# Refining a nanobody against a DUF4398 protein

The target is a DUF4398 domain-containing protein from Gammaproteobacteria. Its binding site is mostly helical, includes a short loop, and mixes charged and polar side chains with exposed hydrophobic ones.

Target sequence: MKMTPVRTWPIVLATSIVFVGCGGVSDLTKDRVARSETAVRQAQQNVGNAEQGALELQKARDHLDQARRALNDKKEEPAVRHAQQAELYAELAVARTQSASARRAAEELQASIRTLRQEAERGNPTATDMQ

Starting nanobody (VHH): QVQLVESGGGLVQAGGSLRLSCAASESLNSEVVMGWFRQAPGPEREFVATINPSGTSTYYRNSVKGRFTISRDNAKNTVYLQMNNMKPEDTAVYYCAAVGVDEDDILKPYYYWGQGTQVTVSS

Structure prediction before any mutation:
Amino acid sequence: MKMTPVRTWPIVLATSIVFVGCGGVSDLTKDRVARSETAVRQAQQNVGNAEQGALELQKARDHLDQARRALNDKKEEPAVRHAQQAELYAELAVARTQSASARRAAEELQASIRTLRQEAERGNPTATDMQ
Amino acid sequence: QVQLVESGGGLVQAGGSLRLSCAASESLNSEVVMGWFRQAPGPEREFVATINPSGTSTYYRNSVKGRFTISRDNAKNTVYLQMNNMKPEDTAVYYCAAVGVDEDDILKPYYYWGQGTQVTVSS
């Protein structure tokens, strides 16, 4: 009868599992919200005062605020959902801002090319005229 | 088809105040973010202020913080920009804008822009 006390101890450990499930927010959920915070902060820096991306950035901030509130209330599913949406809108805001910048740079280069062509035509008659 | 119509623009002396309104032609859904943008003489339209769907979260460009206030009245489908202590650099065409997304398809945002209203600040 010396082995009976050892067999009852594993049952007590099951209670510890229930306690963990009731009392906390998973490290995975905390990490997802932290990543969304970083993404929104980076998007704020990239968008600055630009028109393109400003509305998406506000959506990202709103979702981040909702994720933080859900995390504080220990509601994991809404916290994860809003964190994912905050990150996606932050990435969209950056993408829209960068696309607009690239388009502007191309337009400026095209204008410079037109100016150079006009100057070349004034100082160097076309090949058609030389034939 | 949603249309945004700005009003309240005009001429104001430096240090004065002006209130812009932007009315939507029909109810916008509860996920729509709205904002004000402006285009001065120069190459780019720029952000001024944005507001979340419930009106509880706002964001401002640094140069207008403390002088401008964005608000919305969802019962009237209207967003406002109260502009106080105005400066000559605030002279611009001001545009109202809205963006929304379908919760089931966040890859397809939809955008609405107003026609703009001129604001001129004389020194």

All structures and outcomes here are computed rather than measured, with each mutant judged by how a model scores its interface. Residues are numbered sequentially along each chain, without an antibody numbering scheme.

At the start, the binder's framework covers the target loop around Asn49 and Glu51, while CDR2 faces target Gln58, Arg61 and Asp62. CDR1 and CDR3 both reach target Leu55. Each mutant is built on and compared with the working design, the best binder so far.

## 1. N52S

N52S leaves the modelled interaction about as strong as before. In CDR2, Asn52 hydrogen-bonds to target Asp62, whereas the shorter serine touches it without bonding. The loss has no evident cost here, and the starting design is kept.

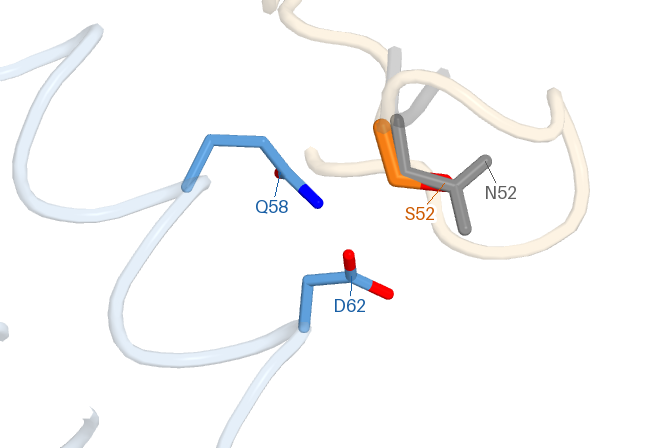
N52S near target Gln58 and Asp62, with the old side chain in gray, the new one in orange and target residues in blue. In every panel, a dashed line is a polar contact in that particular model; a bond that most other predictions lack is treated as absent in the text.

## 2. P53N/Y59F

The CDR2 pair P53N/Y59F is computed to be unfavorable and is dropped. Asn53 loses the proline's marginal contact with target Asp62. Phe59 still rests on target Arg61 and also reaches Gln44, while binder Glu31 gains a salt bridge to target Lys59. These contacts do not explain the decline.

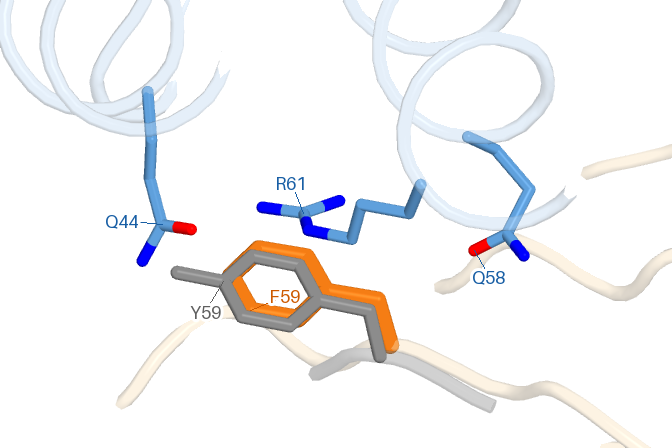
Y59F beside target Gln44, Gln58 and Arg61.

## 3. V33W/P53N

With V33W/P53N, the modelled interaction gets much weaker. Val33 in CDR1 nestles among target Leu55, Gln58 and Lys59, where tryptophan may be too bulky. The mutant cannot be placed reliably on the target, however, and removing binder Pro53 could also contribute.

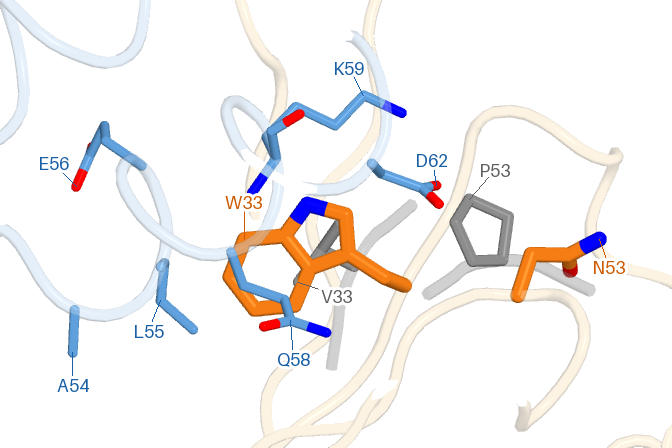
V33W/P53N with target Leu55, Gln58, Lys59 and Asp62.

## 4. P53T/Y59G

P53T/Y59G is inferior by the score, and its binding mode is uncertain. Glycine removes the ring that lay against target Arg61, while threonine replaces the proline near target Asp62. Lost packing and a more flexible CDR2 are both plausible causes.

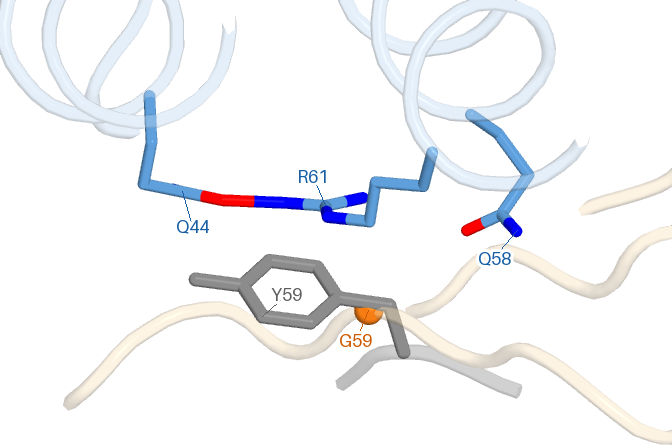
Y59G beside target Gln44, Gln58 and Arg61.

## 5. I51S/S57P

I51S/S57P is computed to be strongly unfavorable, with no dependable model of the complex. In CDR2, Ile51 only grazes target Gln58, while Ser57 hydrogen-bonds to it. Proline removes that hydroxyl and restricts the backbone, and serine at 51 may support the loop less well.

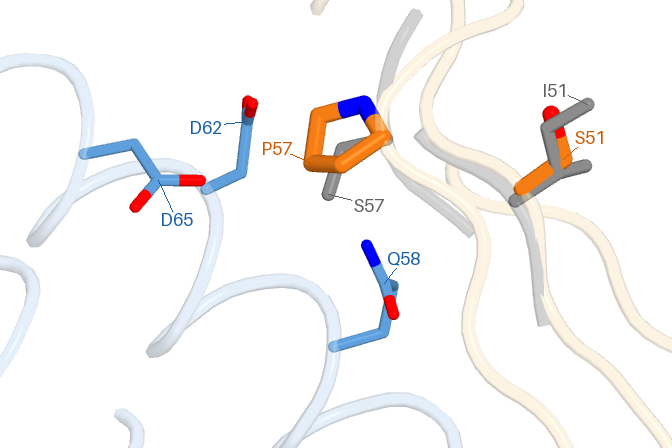
I51S/S57P laid onto the earlier design's pose, near target Gln58, Asp62 and Asp65.

## 6. I51H/V99Q

By the score, I51H/V99Q is roughly neutral, so it is not adopted. His51 remains at the fringe of target Gln58, and Gln99 in CDR3 meets target Leu55 as valine did.

Changes elsewhere may cancel out. Binder Asn52 gains contact with target Gln58, and binder Ser54 a hydrogen bond to target Asp62. Meanwhile, binder Ser57 loses its bond to target Gln58, and binder Tyr111 its packing against target Arg96.

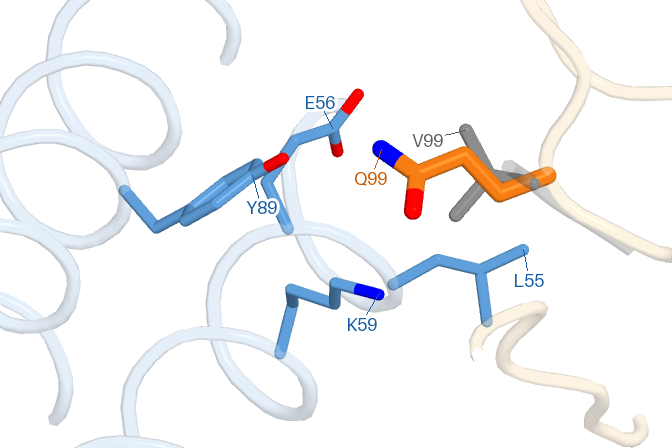
V99Q near target Leu55, Glu56, Lys59 and Tyr89, with the old binder laid onto the new pose.

## 7. V33L/T50N

V33L/T50N is far inferior by the score. Both original binder residues touch target Gln58, and Thr50 in CDR2 also hydrogen-bonds to it. The replacements keep a similar polarity but change size and branching, which suggests a tight fit here, although the mutant's pose is too uncertain to confirm it.

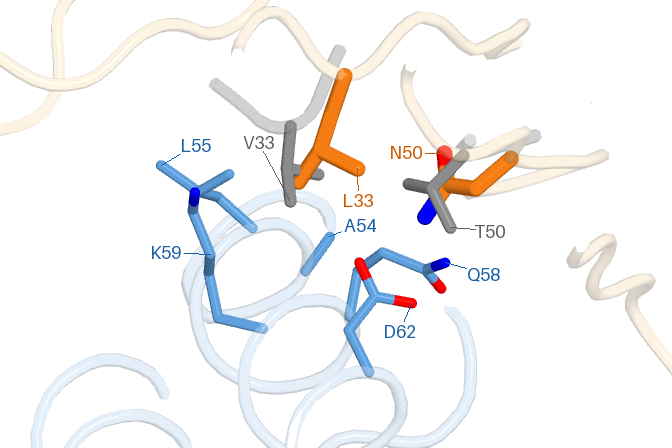
V33L/T50N with target Ala54, Leu55, Gln58 and Lys59.

## 8. T50G

The modelled interaction weakens with T50G, and no clear binding pose emerges. This single mutation shows that binder Thr50 matters in its own right, probably because glycine can supply neither its hydrogen bond nor its packing against target Gln58.

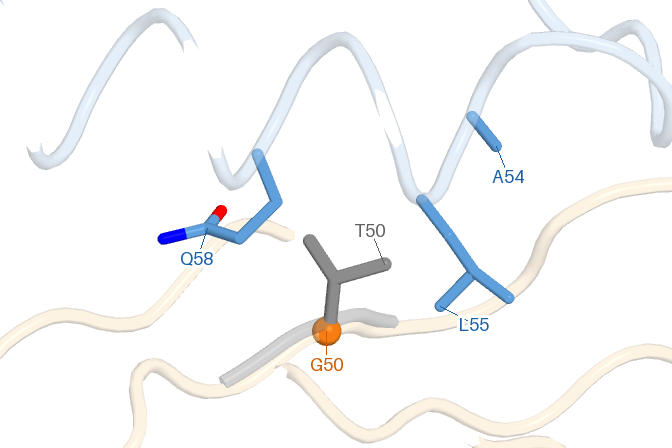
T50G laid onto the earlier design's pose, near target Ala54, Leu55 and Gln58.

## 9. T50M/S57R

T50M/S57R is computed to be highly unfavorable. Two small binder residues that hydrogen-bond to target Gln58 give way to long side chains. Lost bonds and crowding are likely causes, though there is no trustworthy pose to inspect.

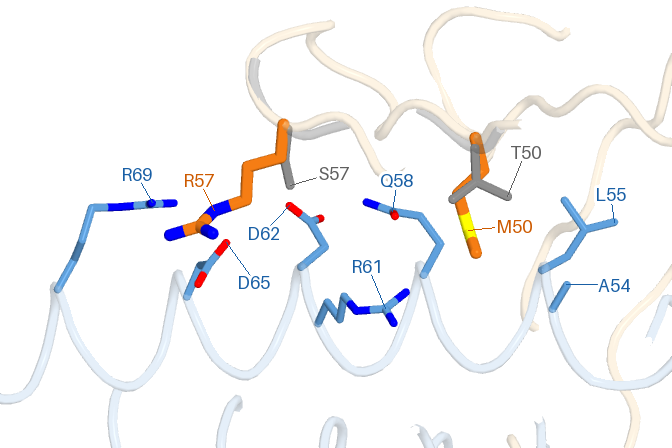
T50M/S57R laid onto the earlier design's pose, with target Gln58, Arg61, Asp62 and Asp65.

## 10. V99L

V99L strengthens the modelled interaction and enters the working design. In CDR3, Leu99 keeps valine's contact with target Leu55 and extends to Glu56, so the extra carbon appears to cover more of the helix while preserving a hydrophobic match. Farther away, binder Tyr59 gains packing and a hydrogen bond with target Gln44, and the side chain of binder Ser57 loses its bond to target Gln58.

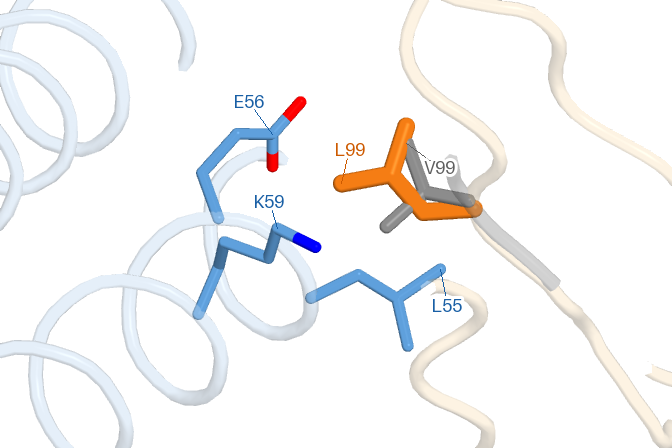
V99L beside target Leu55, Glu56 and Lys59.

## 11. E31F/T50I

E31F/T50I makes the modelled interaction far weaker and leaves the pose unresolved. In the working design, Glu31 of CDR1 forms a backbone hydrogen bond and a salt bridge with target Lys59. Phenylalanine removes the charge, while isoleucine at 50 removes the hydroxyl that bonds to target Gln58. Either loss could be responsible.

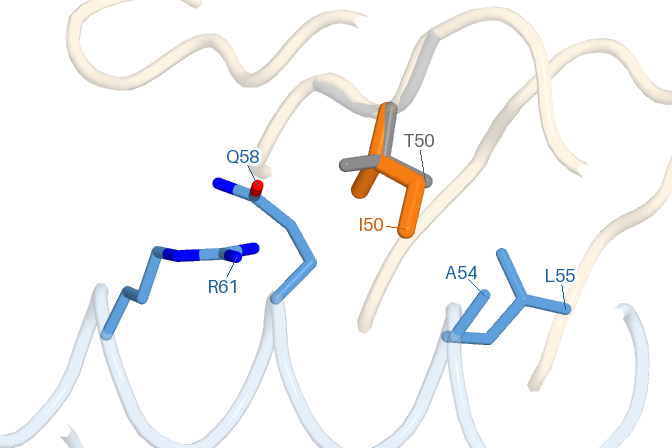
T50I laid onto the earlier design's pose, near target Ala54, Leu55, Gln58 and Arg61.

## 12. S57N/E103P

S57N/E103P is superior by the score, and both mutations are carried forward. Binder Ser57 has only a backbone hydrogen bond with target Gln58. Asn57 keeps it, adds hydrogen bonds to target Gln58, Arg61 and Asp65, and lies against that arginine. An amide both donates and accepts hydrogen bonds, which suits this patch of mixed charge.

Nearby, binder Pro53 settles against target Asp62, and binder Thr58 forms a backbone hydrogen bond with target Arg61. Binder Tyr59 reaches target Leu57 but loses its bond to target Gln44. Position 103 in CDR3 makes no lasting target contact before or after, so Asn57 is the likelier contributor, though this pair cannot establish that.

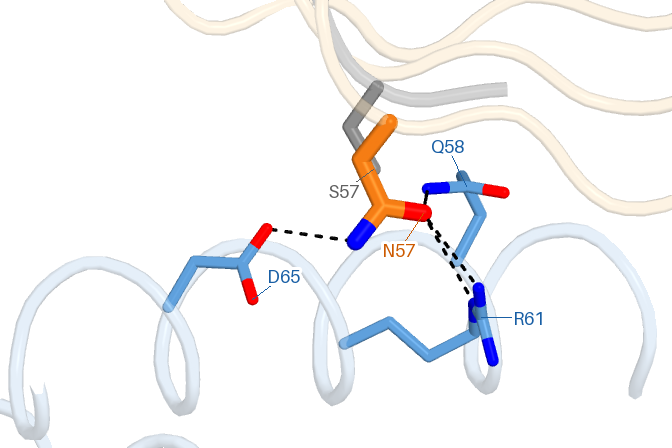
S57N beside target Gln58, Arg61 and Asp65.

## 13. N52S

Applied to the current working design, N52S is computed to be unfavorable, so Asn52 stays. As in mutant 1, serine touches target Asp62 but gives up the hydrogen bond. That bond may matter more now that CDR2 is more closely engaged. A mutation that is neutral in one background can be costly in another.

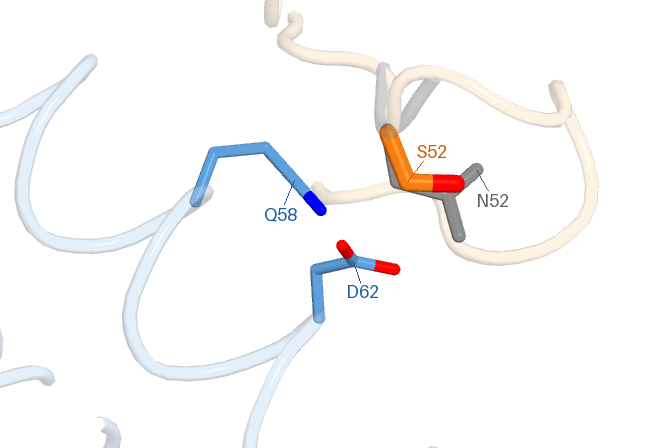
N52S beside target Gln58 and Asp62.

## 14. I106P

I106P makes little difference by the score and is not kept. Ile106 in CDR3 only brushes target Gln85 and Tyr89, and proline makes no persistent contact, so there seems to be little to lose.

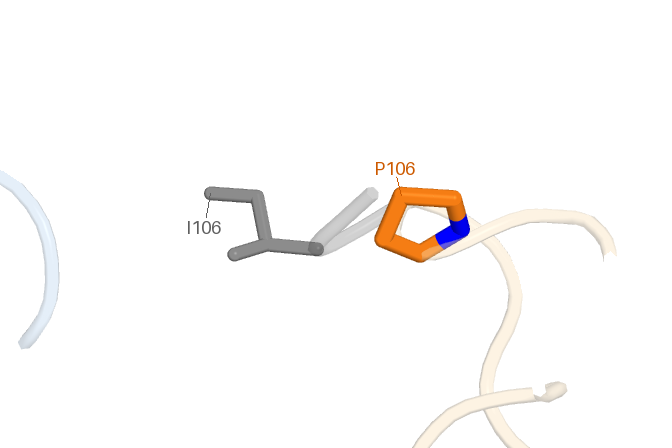
I106P with the old binder laid onto the new pose and no target residue close enough to draw.

## 15. E31Q/I106R

The modelled interaction is essentially unchanged by E31Q/I106R, and neither mutation is retained. Binder Gln31 preserves the backbone hydrogen bond to target Lys59, suggesting that a negative charge is dispensable here. Binder Arg106 finds no stable partner on the target.

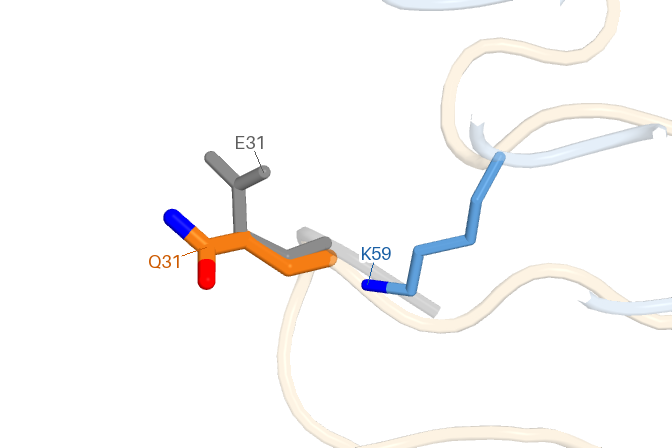
E31Q beside target Lys59.

## 16. E31N/P109M

E31N/P109M is computed to be favorable, and both mutations join the working design. Binder Asn31 maintains the backbone hydrogen bond to target Lys59. In CDR3, Pro109 has no consistent target contact, whereas the longer, flexible Met109 reaches target Leu92. This hydrophobic contact is a plausible source of the gain, but neither mutation is tested alone.

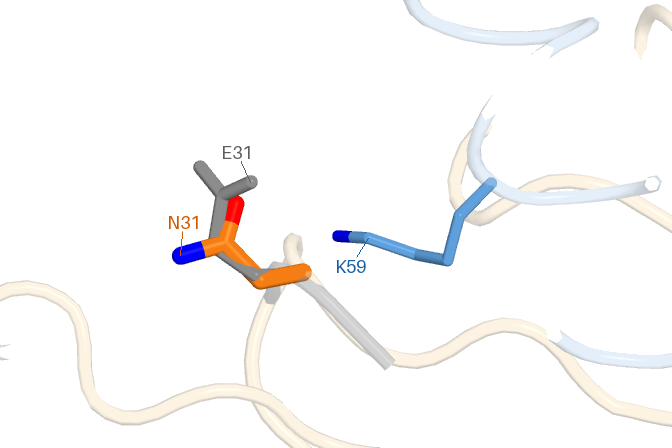
E31N beside target Lys59.

## 17. I51Y/Y59G

By the score, I51Y/Y59G is far inferior. Binder Tyr59 spans target Gln44, Leu57 and Arg61, whereas glycine only skims target Gln58 and Arg61. Binder position 51 stays peripheral as tyrosine. Binder Pro53 also loses its packing against target Asp62, and binder Asn57 a hydrogen bond to target Gln58. Loss of the ring at 59 would fit mutant 4 as well, although Tyr51 might disturb the loop too.

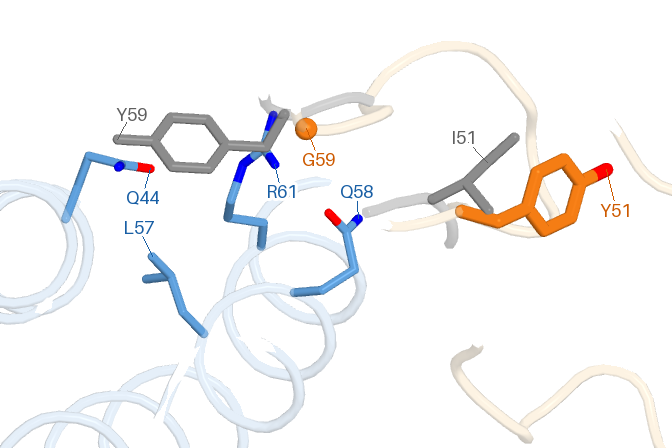
I51Y/Y59G with target Gln44, Leu57, Gln58 and Arg61.

## 18. N57S

The reversion N57S weakens the modelled interaction, so Asn57 remains. Serine keeps the backbone hydrogen bond with target Gln58 and a bond to Asp65, but loses the side-chain bonds to target Gln58 and Arg61 and the packing against the latter. Binder Pro53 no longer rests on target Asp62. Because binder Pro103 is unchanged, this mutant isolates a benefit of asparagine at 57.

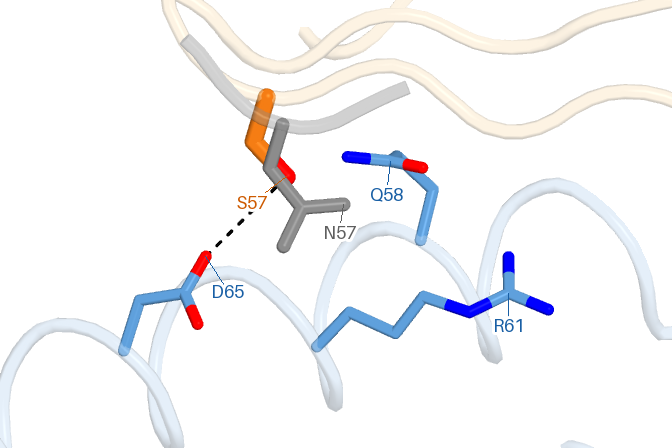
N57S beside target Gln58, Arg61 and Asp65.

## The final design

The best design is mutant 16, which carries E31N/S57N/V99L/E103P/P109M. Its modelled interaction is far stronger than that of the starting nanobody, and its interface is predicted with confidence.

Final sequence: QVQLVESGGGLVQAGGSLRLSCAASESLNSNVVMGWFRQAPGPEREFVATINPSGTNTYYRNSVKGRFTISRDNAKNTVYLQMNNMKPEDTAVYYCAALGVDPDDILKMYYYWGQGTQVTVSS

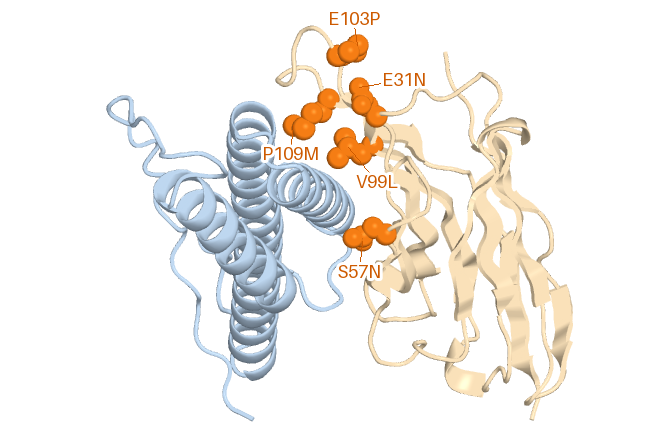
The final complex, with the target in pale blue, the binder in pale orange and side chains that differ from the start as orange spheres.

## What this target wants from a binder

Along the polar helix face formed by target Gln58, Arg61, Asp62 and Asp65, the predictions favor compact hydrogen-bonding side chains in CDR2: threonine at 50 and asparagine at 52 and 57. Single mutations support each choice. An aromatic ring at binder position 59 also appears useful, though that evidence comes from pairs.

Around target Leu55, the predictions favor aliphatic residues of suitable size, with Val33 retained and leucine at binder position 99. Binder Met109 may add useful packing against target Leu92. Binder position 31 keeps its backbone hydrogen bond as glutamate, glutamine or asparagine, and position 106 tolerates very different side chains.

Other contacts persist but are untested by mutation. Binder Phe37, Phe47 and Trp113 cover the target's loop region, and binder Glu44 and Arg45 form salt bridges with target Arg104 and Glu51, respectively. Binder Val101 meets target Tyr89, while binder Tyr111 hydrogen-bonds to target Glu56 and Arg96.

The predictions argue against glycine at binder position 50 and against shortening Asn52 or Asn57 to serine in the refined CDR2. Pairs that enlarge binder residue 33 or 50, replace Pro53, strip the ring from 59, or put proline or arginine at 57 are all computed to be unfavorable, so those changes are also best avoided.